# Tuning a minibinder against a PRC-barrel protein

The target is a PRC-barrel domain-containing protein, possibly represented here by a single domain. Its site comprises the N-terminal strand and neighbouring hydrophobic and acidic patches.

Target sequence: MGFEAENIRDWLGKKVVDPSGSKIGDLEAVYYDTATDEPAFVTVTTGMFSGKRLVFVPLHGATVHPDHVKVTVDKDLAKDAPSIDTDGELPASDEPAIFEHYGIPAAPGTGRRLARR

Starting binder, 66 residues: SLDEVLKRPVKSAEEFVEILERYGGKDPDFIERVFRRNGVPHMRLNPDSVLFKFKGEWYTVRIKEQ

Here is the predicted structure of the unmutated complex.
């Protein structure tokens, strides 16, 4: 019946679920690959109260629905991913751990490879 | 033609998608070919949807189901 478009800023606050539909958390921000300018990861708020963290979850293969984003990684894998404080920044030195956690090849380069916009 | 229509200012991502629907059919592969031909930054997100950049912001475009 045609196409529909959505600004990815409207992803903010959607539930993030794994392939089985289990909730991982709420989408907090989109992170971009600085080499390609393409969306690459999202941060997802997990935990409760003072234990809240932002875990990094890859976007490759994700499906976007009006009330949720379904990612391709299992909830348990995502919950064990590298995380930052809810008000924190991702240091460039911490990026390799994210790529290694998901088995994503690291590209050669200097400086920061992931940035939020 | 689609190329001629796209030479005019397009005010929103929604208008852009409506133009693509009118001239381009209902296939994400076609959408990617149009983006590639016209220099629109894009990436395939999944079999049914493409991300594209329009006026500094990223959008999803996907096939509506019935």
């Amino acid at each position: 019946m045609g196409f529909e478009a959505e600004n990815i800023r409207d992803w903010l606050g959607k539930k993030v679920v794994d392939p089985s539909g289990s909730k991982i958390g709420d989408l907090e921000a989109v992170y971009y690959d600085t080499a390609t300018d393409e969306p690459a990861f999202v941060t997802v708020t997990t935990g409760m109260f003072s234990g809240k963290r932002l875990v990094f979850v890859p976007l490759h293969g994700a499906t976007v629905h009006p009330d949720h984003v379904k990612v391709t990684v299992d909830k348990d894998l995502a919950k064990d991913a590298p995380s930052i404080d809810t008000d924190g920044e991702l240091p460039a030195s911490d990026e390799p751990a994210i790529f290694e956690h998901y088995g994503i090849p690291a590209a050669p380069g200097t400086g920061r490879r992931l940035a939020r916009r | 033609s689609l190329d001629e229509v796209l030479k005019r200012p397009v005010k929103s991502a929604e208008e852009f998608v409506e133009i693509l629907e009118r001239y381009g059919g209902k296939d994400p592969d076609f959408i990617e070919r149009v983006f590639r031909r016209n220099g629109v930054p894009h990436m395939r997100l999944n079999p049914d949807s493409v991300l594209f950049k329009f006026k500094g912001e990223w959008y999803t475009v996907r096939i509506k189901e019935q």

All structures and outcomes here are computed predictions about the interface, not measurements. Each round makes substitutions in the reference, the best binder so far. Residues belong to the binder unless identified as the target's.

## Round 1

Problem: What does p.His42Trp + p.Leu51Ile + p.Arg62Glu do?

Solution: The modelled interaction gets weaker. In the reference, Leu51 rests on target Trp11 and Pro39, Arg62 salt-bridges target Glu4, and His42 grazes target Glu38. Charge repulsion and altered packing may contribute, but the variant cannot be placed reliably.

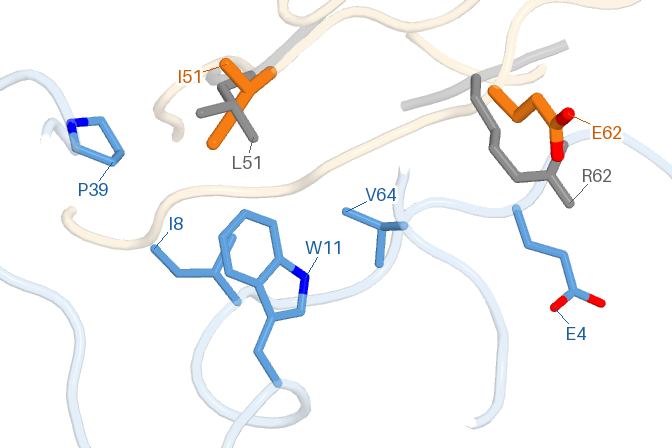
Substitutions p.Arg62Glu + p.Leu51Ile (old side chains gray, new orange) with target Glu4, Trp11 and Pro39 (blue). In every panel, a dashed line is a polar contact in that particular model; only those that persist from model to model count as bonds in the text.

## Round 2

Problem: How does the loop substitution p.Lys64Leu fare?

Solution: Predicted binding is essentially unchanged, so Lys64 stays. Leucine keeps the backbone hydrogen bond to target Gly2 and the packing along target Gly2 to Glu4, suggesting that neither needs a positive charge.

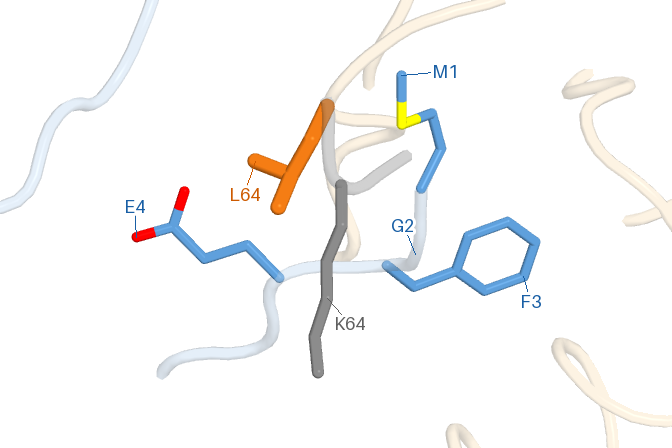
Substitution p.Lys64Leu with target Met1 to Glu4.

## Round 3

Problem: What follows from p.Met43Lys + p.Trp58Lys + p.Ile63Ser?

Solution: They are predicted to impair binding, and no dependable pose emerges. Trp58 normally lies against target Ile8, Tyr32 and Asp37 to Pro39, a broad surface that slender lysine probably cannot cover. Met43 on target Glu38 and Ile63 on target Phe3 are also replaced, so blame is uncertain.

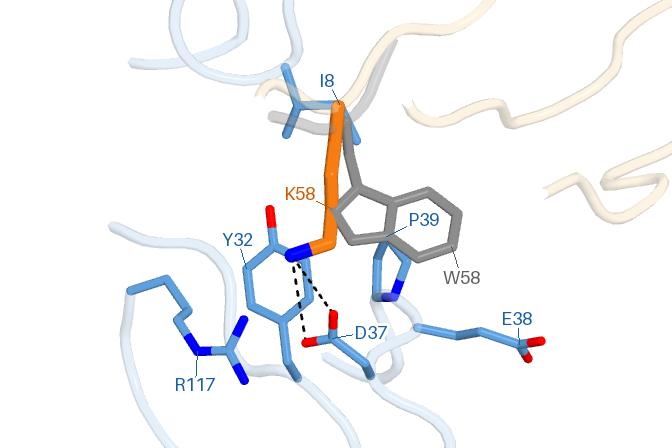
Substitution p.Trp58Lys with target Ile8, Tyr32 and Asp37 to Pro39.

## Round 4

Problem: What is the effect of p.Leu51Gln + p.Tyr59Glu + p.Glu65Ile?

Solution: The modelled interaction gets much weaker, leaving the binder's placement uncertain. Glutamine may suit target Trp11 and Pro39 poorly, and an acid replaces the ring that lay against target Glu6 and Asn7. Glu65 had no stable contact to lose.

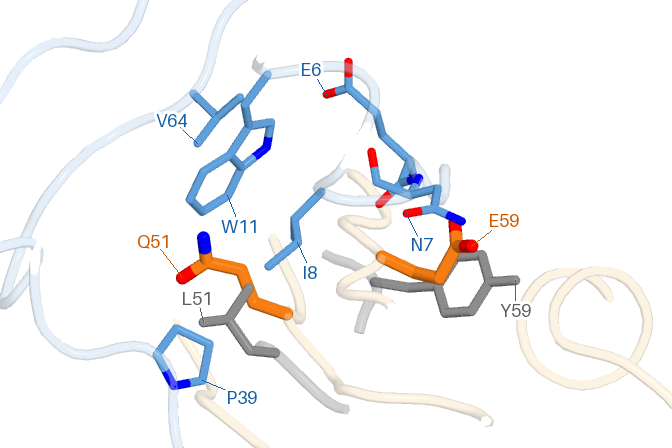
Substitutions p.Leu51Gln + p.Tyr59Glu, overlaid on the earlier pose, with target Glu6, Asn7, Trp11 and Pro39.

## Round 5

Problem: What does p.Val61Ile do in the binder's third strand?

Solution: It is predicted to boost binding greatly and enters the reference. Both residues touch target Phe3, but the extra carbon probably refines the fit. Val17, Leu45 and Tyr59 gain contacts with target Glu4, Leu59 and Ala5 respectively, although Ile31 leaves target Phe3 and Thr60 leaves target Trp11.

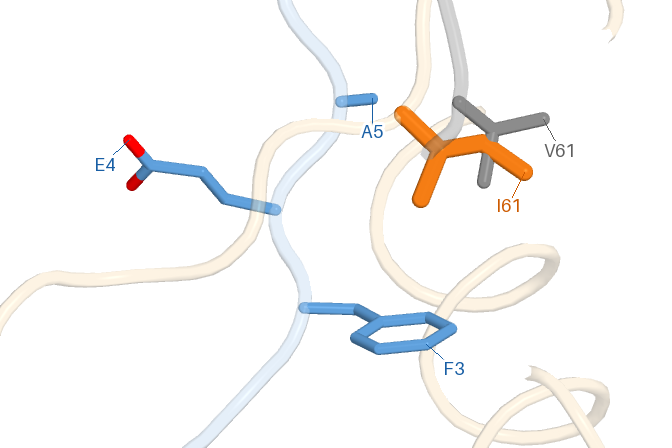
Substitution p.Val61Ile with target Phe3, Glu4 and Ala5.

## Round 6

Problem: How does p.Glu21Leu + p.Glu57Gln compare?

Solution: The pair is predicted to diminish binding. Leucine loses Glu21's packing and its hydrogen bond to the backbone of target Phe3. Gln57 offers target Arg9 a hydrogen bond instead of a salt bridge. Either loss could matter.

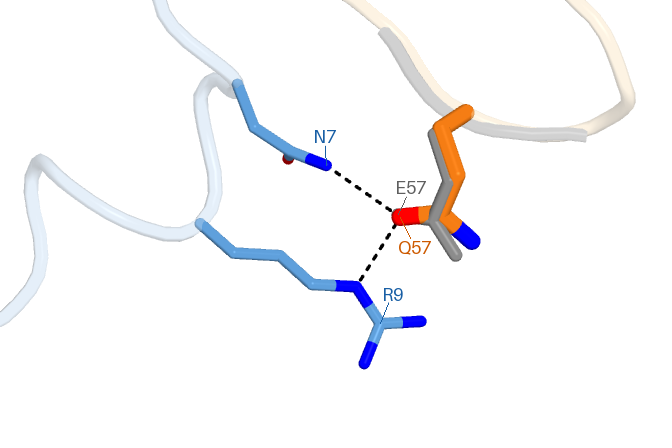
Substitution p.Glu57Gln with target Asn7 and Arg9.

## Round 7

Problem: What happens with p.Met43Arg in the first strand?

Solution: The modelled interaction gets weaker. Arginine forms a salt bridge with target Glu38 but gives up methionine's contact with target Pro39. Packing elsewhere on target Glu4, Ala5 and Arg9 also recedes, apparently outweighing the bridge and regained contacts with target Phe3 and Trp11.

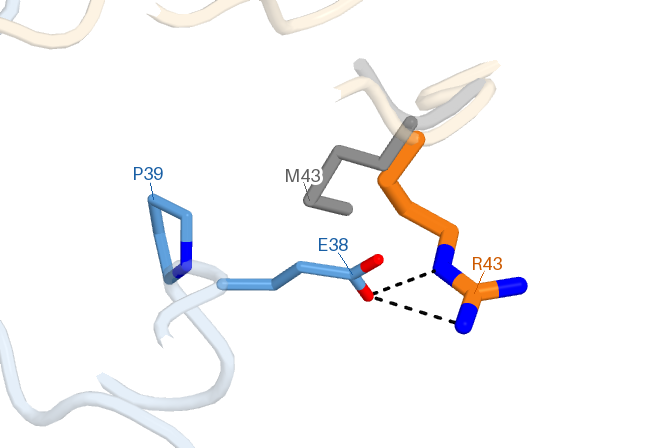
Substitution p.Met43Arg with target Glu38 and Pro39.

## Round 8

Problem: How does p.Val17Tyr fare in the second helix?

Solution: It is predicted to impair binding severely. Valine fits against target Phe3, Glu4 and Ala5, whereas tyrosine touches only the alanine. Glu21 also loses its hydrogen bond to target Phe3, suggesting that the bulky ring disturbs the helix's fit.

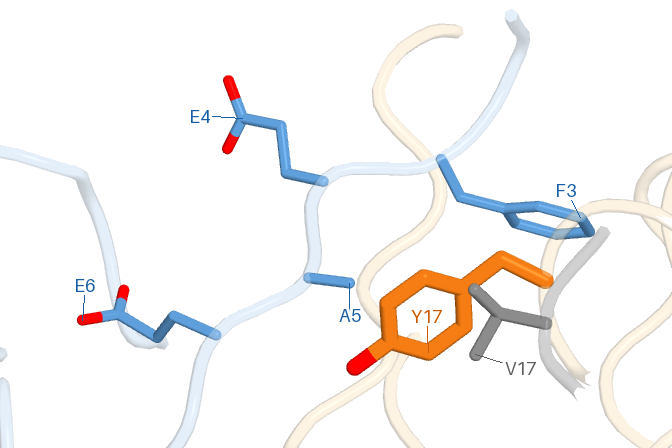
Substitution p.Val17Tyr with target Phe3 to Glu6.

## Round 9

Problem: What results from p.Met43Arg + p.Thr60Leu + p.Ile63Pro?

Solution: The trio is predicted to improve binding and is carried forward. Leu60 keeps the backbone bond to target Glu6 while reaching hydrophobic target Trp11 and Val64. Pro63 stays against target Phe3, Arg43 pairs with target Glu38, and Arg62 and Glu65 gain hydrogen bonds to target Val64 and His65 respectively. Since Arg43 alone was unfavourable, the benefit probably involves one or both companion substitutions.

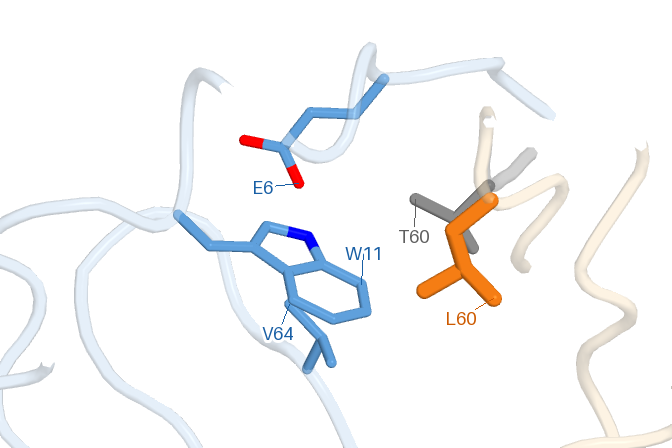
Substitution p.Thr60Leu with target Glu6, Trp11 and Val64.

## Round 10

Problem: What does p.Leu51Pro do in the second strand?

Solution: The modelled interaction gets far weaker, with no trustworthy pose. Proline lacks a backbone NH and may distort this strand, besides removing the leucine that covered target Trp11 and Pro39.

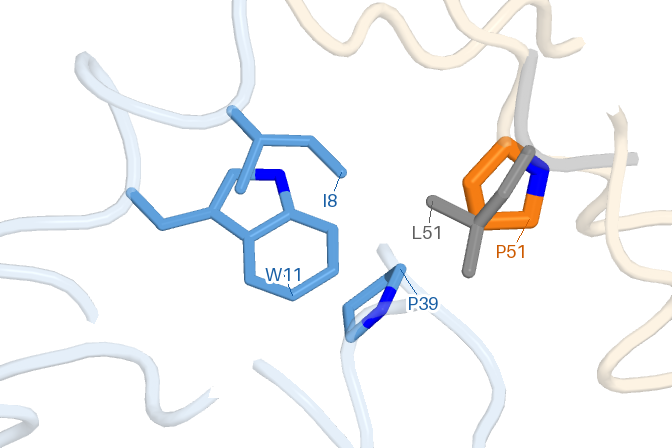
Substitution p.Leu51Pro with target Ile8, Trp11 and Pro39.

## Round 11

Problem: What about p.Leu51Ile alone?

Solution: It is predicted to diminish binding sharply. Isoleucine retains target Pro39 but loses target Trp11. It matches leucine in size yet branches closer to the backbone, so shape appears to matter beyond hydrophobicity.

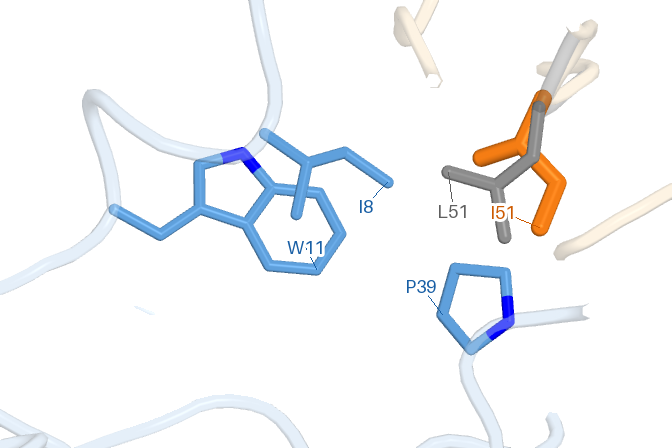
Substitution p.Leu51Ile with target Ile8, Trp11 and Pro39.

## Round 12

Problem: How does p.Asp48Asn + p.Glu57Val + p.Arg62Glu perform?

Solution: This set is predicted to impair binding. Glu62 puts negative charge beside target Glu4 and Glu6, formerly arginine's salt-bridge partners. Val57 forfeits polar bonds to target Asn7 and Arg9, while position 48 loses only a marginal contact. Poorer charge matching is a likely cause.

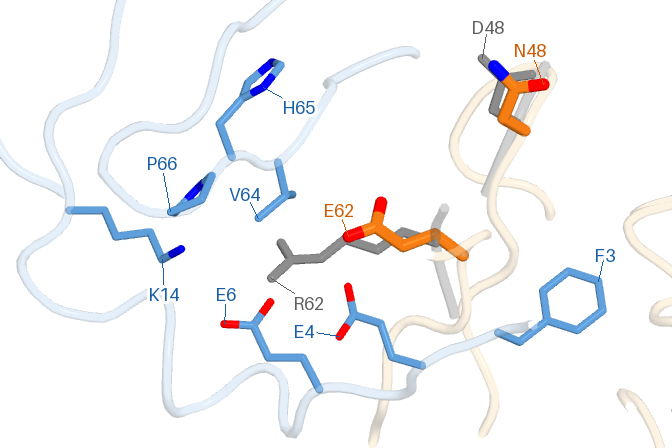
Substitutions p.Arg62Glu + p.Asp48Asn with target Phe3, Glu4 and Glu6.

## Round 13

Problem: What follows from p.Ala13Pro + p.His42Phe?

Solution: The modelled interaction gets stronger, and both join the reference. Before and after, positions 13 and 42 merely brush target Ala5 and Glu38 respectively, so their contacts do not explain the gain. Elsewhere, Arg62 adds packing against target Glu4 and Pro66.

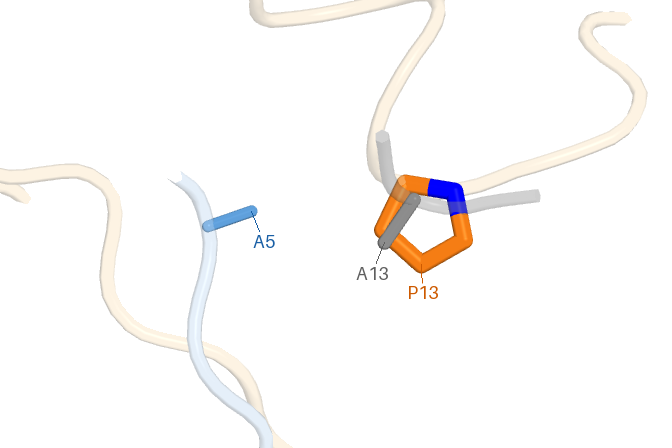
Substitution p.Ala13Pro with target Ala5.

## Round 14

Problem: What is the effect of p.Arg43Val + p.Tyr59Gln?

Solution: Together they are predicted to diminish binding. Valine touches target Glu38 but cannot form a salt bridge. Gln59 bonds to the backbone of target Asn7 yet loses tyrosine's packing on target Glu6. The two effects cannot be separated.

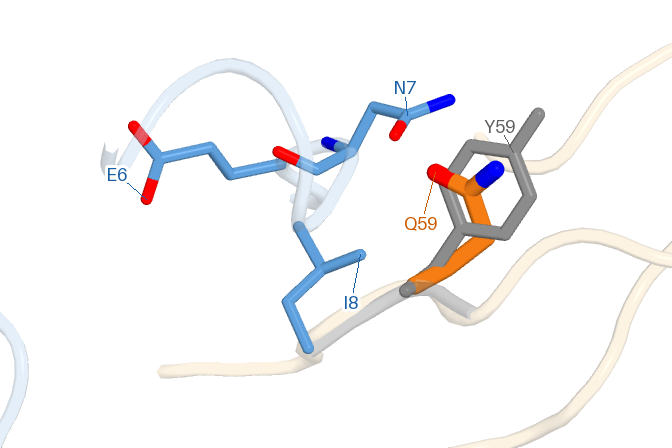
Substitution p.Tyr59Gln with target Glu6, Asn7 and Ile8.

## Round 15

Problem: How does p.Glu21Asp + p.Lys53Arg + p.Arg62Leu compare?

Solution: The modelled interaction gets weaker. Asp21 and Arg53 preserve the bonds to target Phe3 and Asp37. Leu62 is the likelier cause, since it abandons salt bridges to target Glu4 and Glu6 and contacts with target Val64 to Pro66.

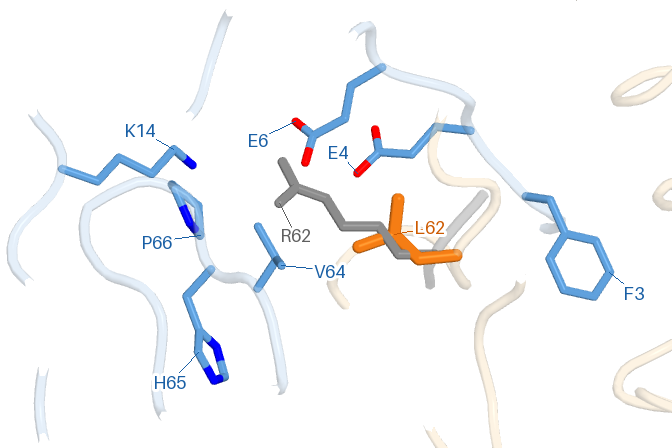
Substitution p.Arg62Leu with target Glu4, Glu6 and Val64 to Pro66.

## Round 16

Problem: What does the charge reversal p.Lys64Glu do?

Solution: Predicted binding holds about level, and the reference stands. Despite lying near target Glu4, glutamate keeps lysine's packing and backbone bond, again suggesting that side-chain identity matters little here.

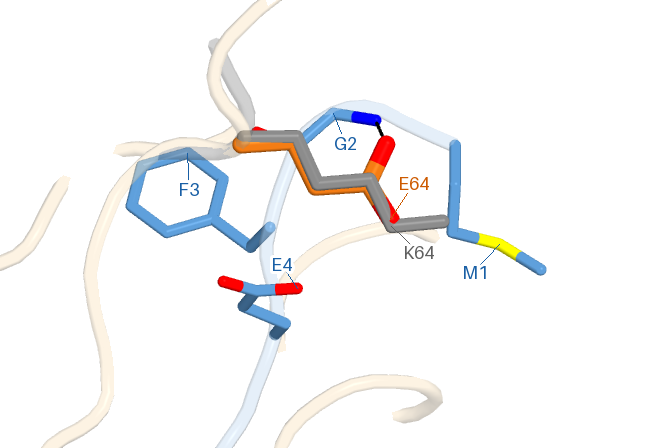
Substitution p.Lys64Glu with target Met1 to Glu4.

## Round 17

Problem: What happens with p.Phe42Ala + p.Leu60Asp + p.Arg62Tyr?

Solution: They are predicted to impair binding greatly. Asp60 loses target Val64 and sets a charge against target Trp11, probably at a desolvation cost. Tyr62 hydrogen-bonds to target Glu4 but lacks arginine's salt bridges, while position 42 remains peripheral. No single cause is isolated.

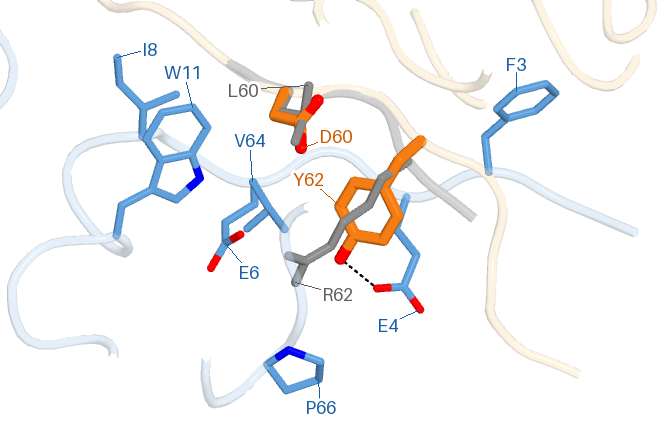
Substitutions p.Arg62Tyr + p.Leu60Asp with target Glu4, Glu6, Trp11 and Val64.

## Round 18

Problem: What results from p.Ser1Gln + p.Lys26Tyr + p.Ile61Phe?

Solution: The modelled interaction gets weaker. Position 1 makes no lasting contact, and both new rings meet target Phe3, as their predecessors did. Leu20 loses target Phe3 and Arg62 loses target His65, which may reflect crowding.

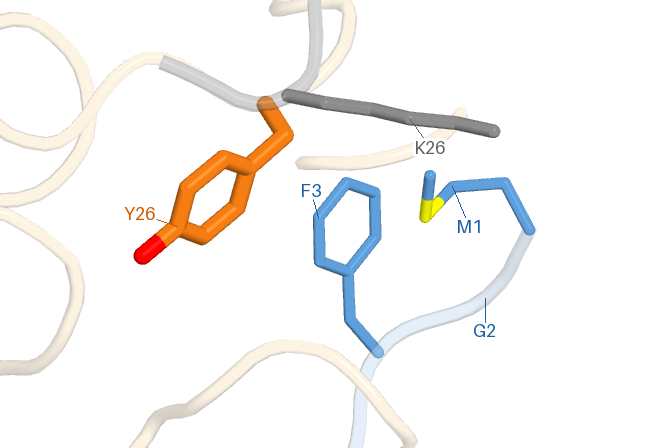
Substitution p.Lys26Tyr with target Met1, Gly2 and Phe3.

## Round 19

Problem: How does p.Leu20Ile + p.Lys26Leu + p.Asp48Glu fare?

Solution: Predicted binding stays much the same, so none is kept. Ile20 still touches target Phe3, Glu48 only skims it, and Leu26 extends onto target Met1 and Gly2. Extra contact does not guarantee a gain.

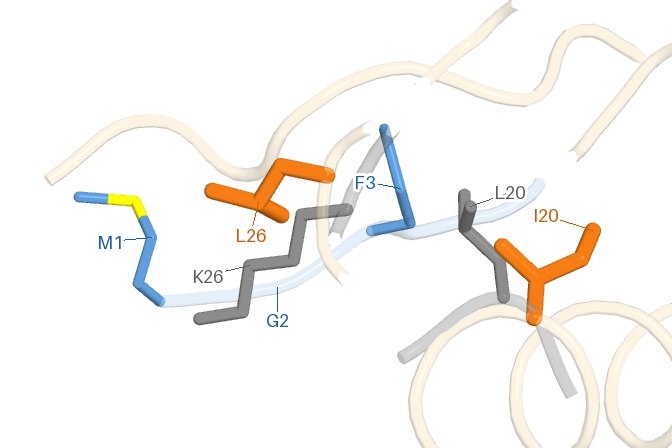
Substitutions p.Lys26Leu + p.Leu20Ile with target Met1, Gly2 and Phe3.

## The resulting design

The best design comes from round 13 and carries p.Ala13Pro + p.His42Phe + p.Met43Arg + p.Thr60Leu + p.Val61Ile + p.Ile63Pro. Its interface is confidently modelled, and its predicted binding is far stronger than the starting binder's.

Final sequence: SLDEVLKRPVKSPEEFVEILERYGGKDPDFIERVFRRNGVPFRRLNPDSVLFKFKGEWYLIRPKEQ

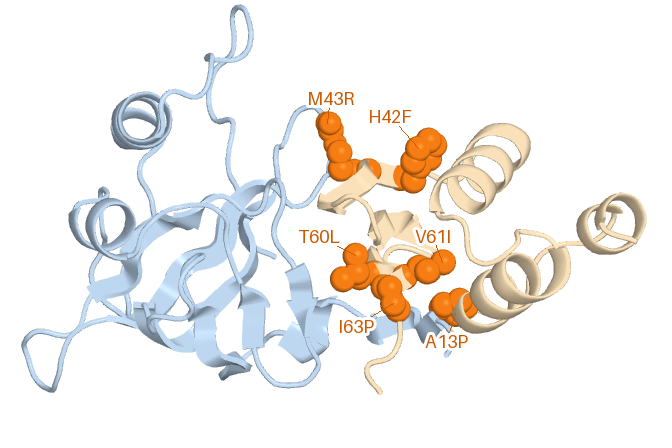
The final complex, with the target pale blue, the binder pale orange and substituted side chains as orange spheres.

## What this target wants

The predictions favor a binder strand whose backbone at positions 58, 60, 62 and 64 pairs with target Ile8, Glu6, Glu4 and Gly2. Around it, they favor closely fitted hydrophobic side chains: Ile61 and compact Val17 against target Phe3, Leu51 and Leu60 against target Trp11, and broad Trp58 by target Tyr32 and Pro39. Single substitutions give the clearest evidence, at positions 17, 51 and 61.

The favored polar residues complement the target: Arg62 for target Glu4 and Glu6, Glu57 for target Arg9, a basic residue at 53 for target Asp37, and a hydrogen-bond acceptor at 21. Position 64 tolerates varied chemistry, while Pro13, Phe42, Arg43, Leu60 and Pro63 are supported only in combination.

The predictions argue against a bulky ring at 17 and against replacing Leu51, even with isoleucine. Combined substitutions also caution against removing Trp58, Tyr59 or Arg62, or placing an acid at 60 or 62.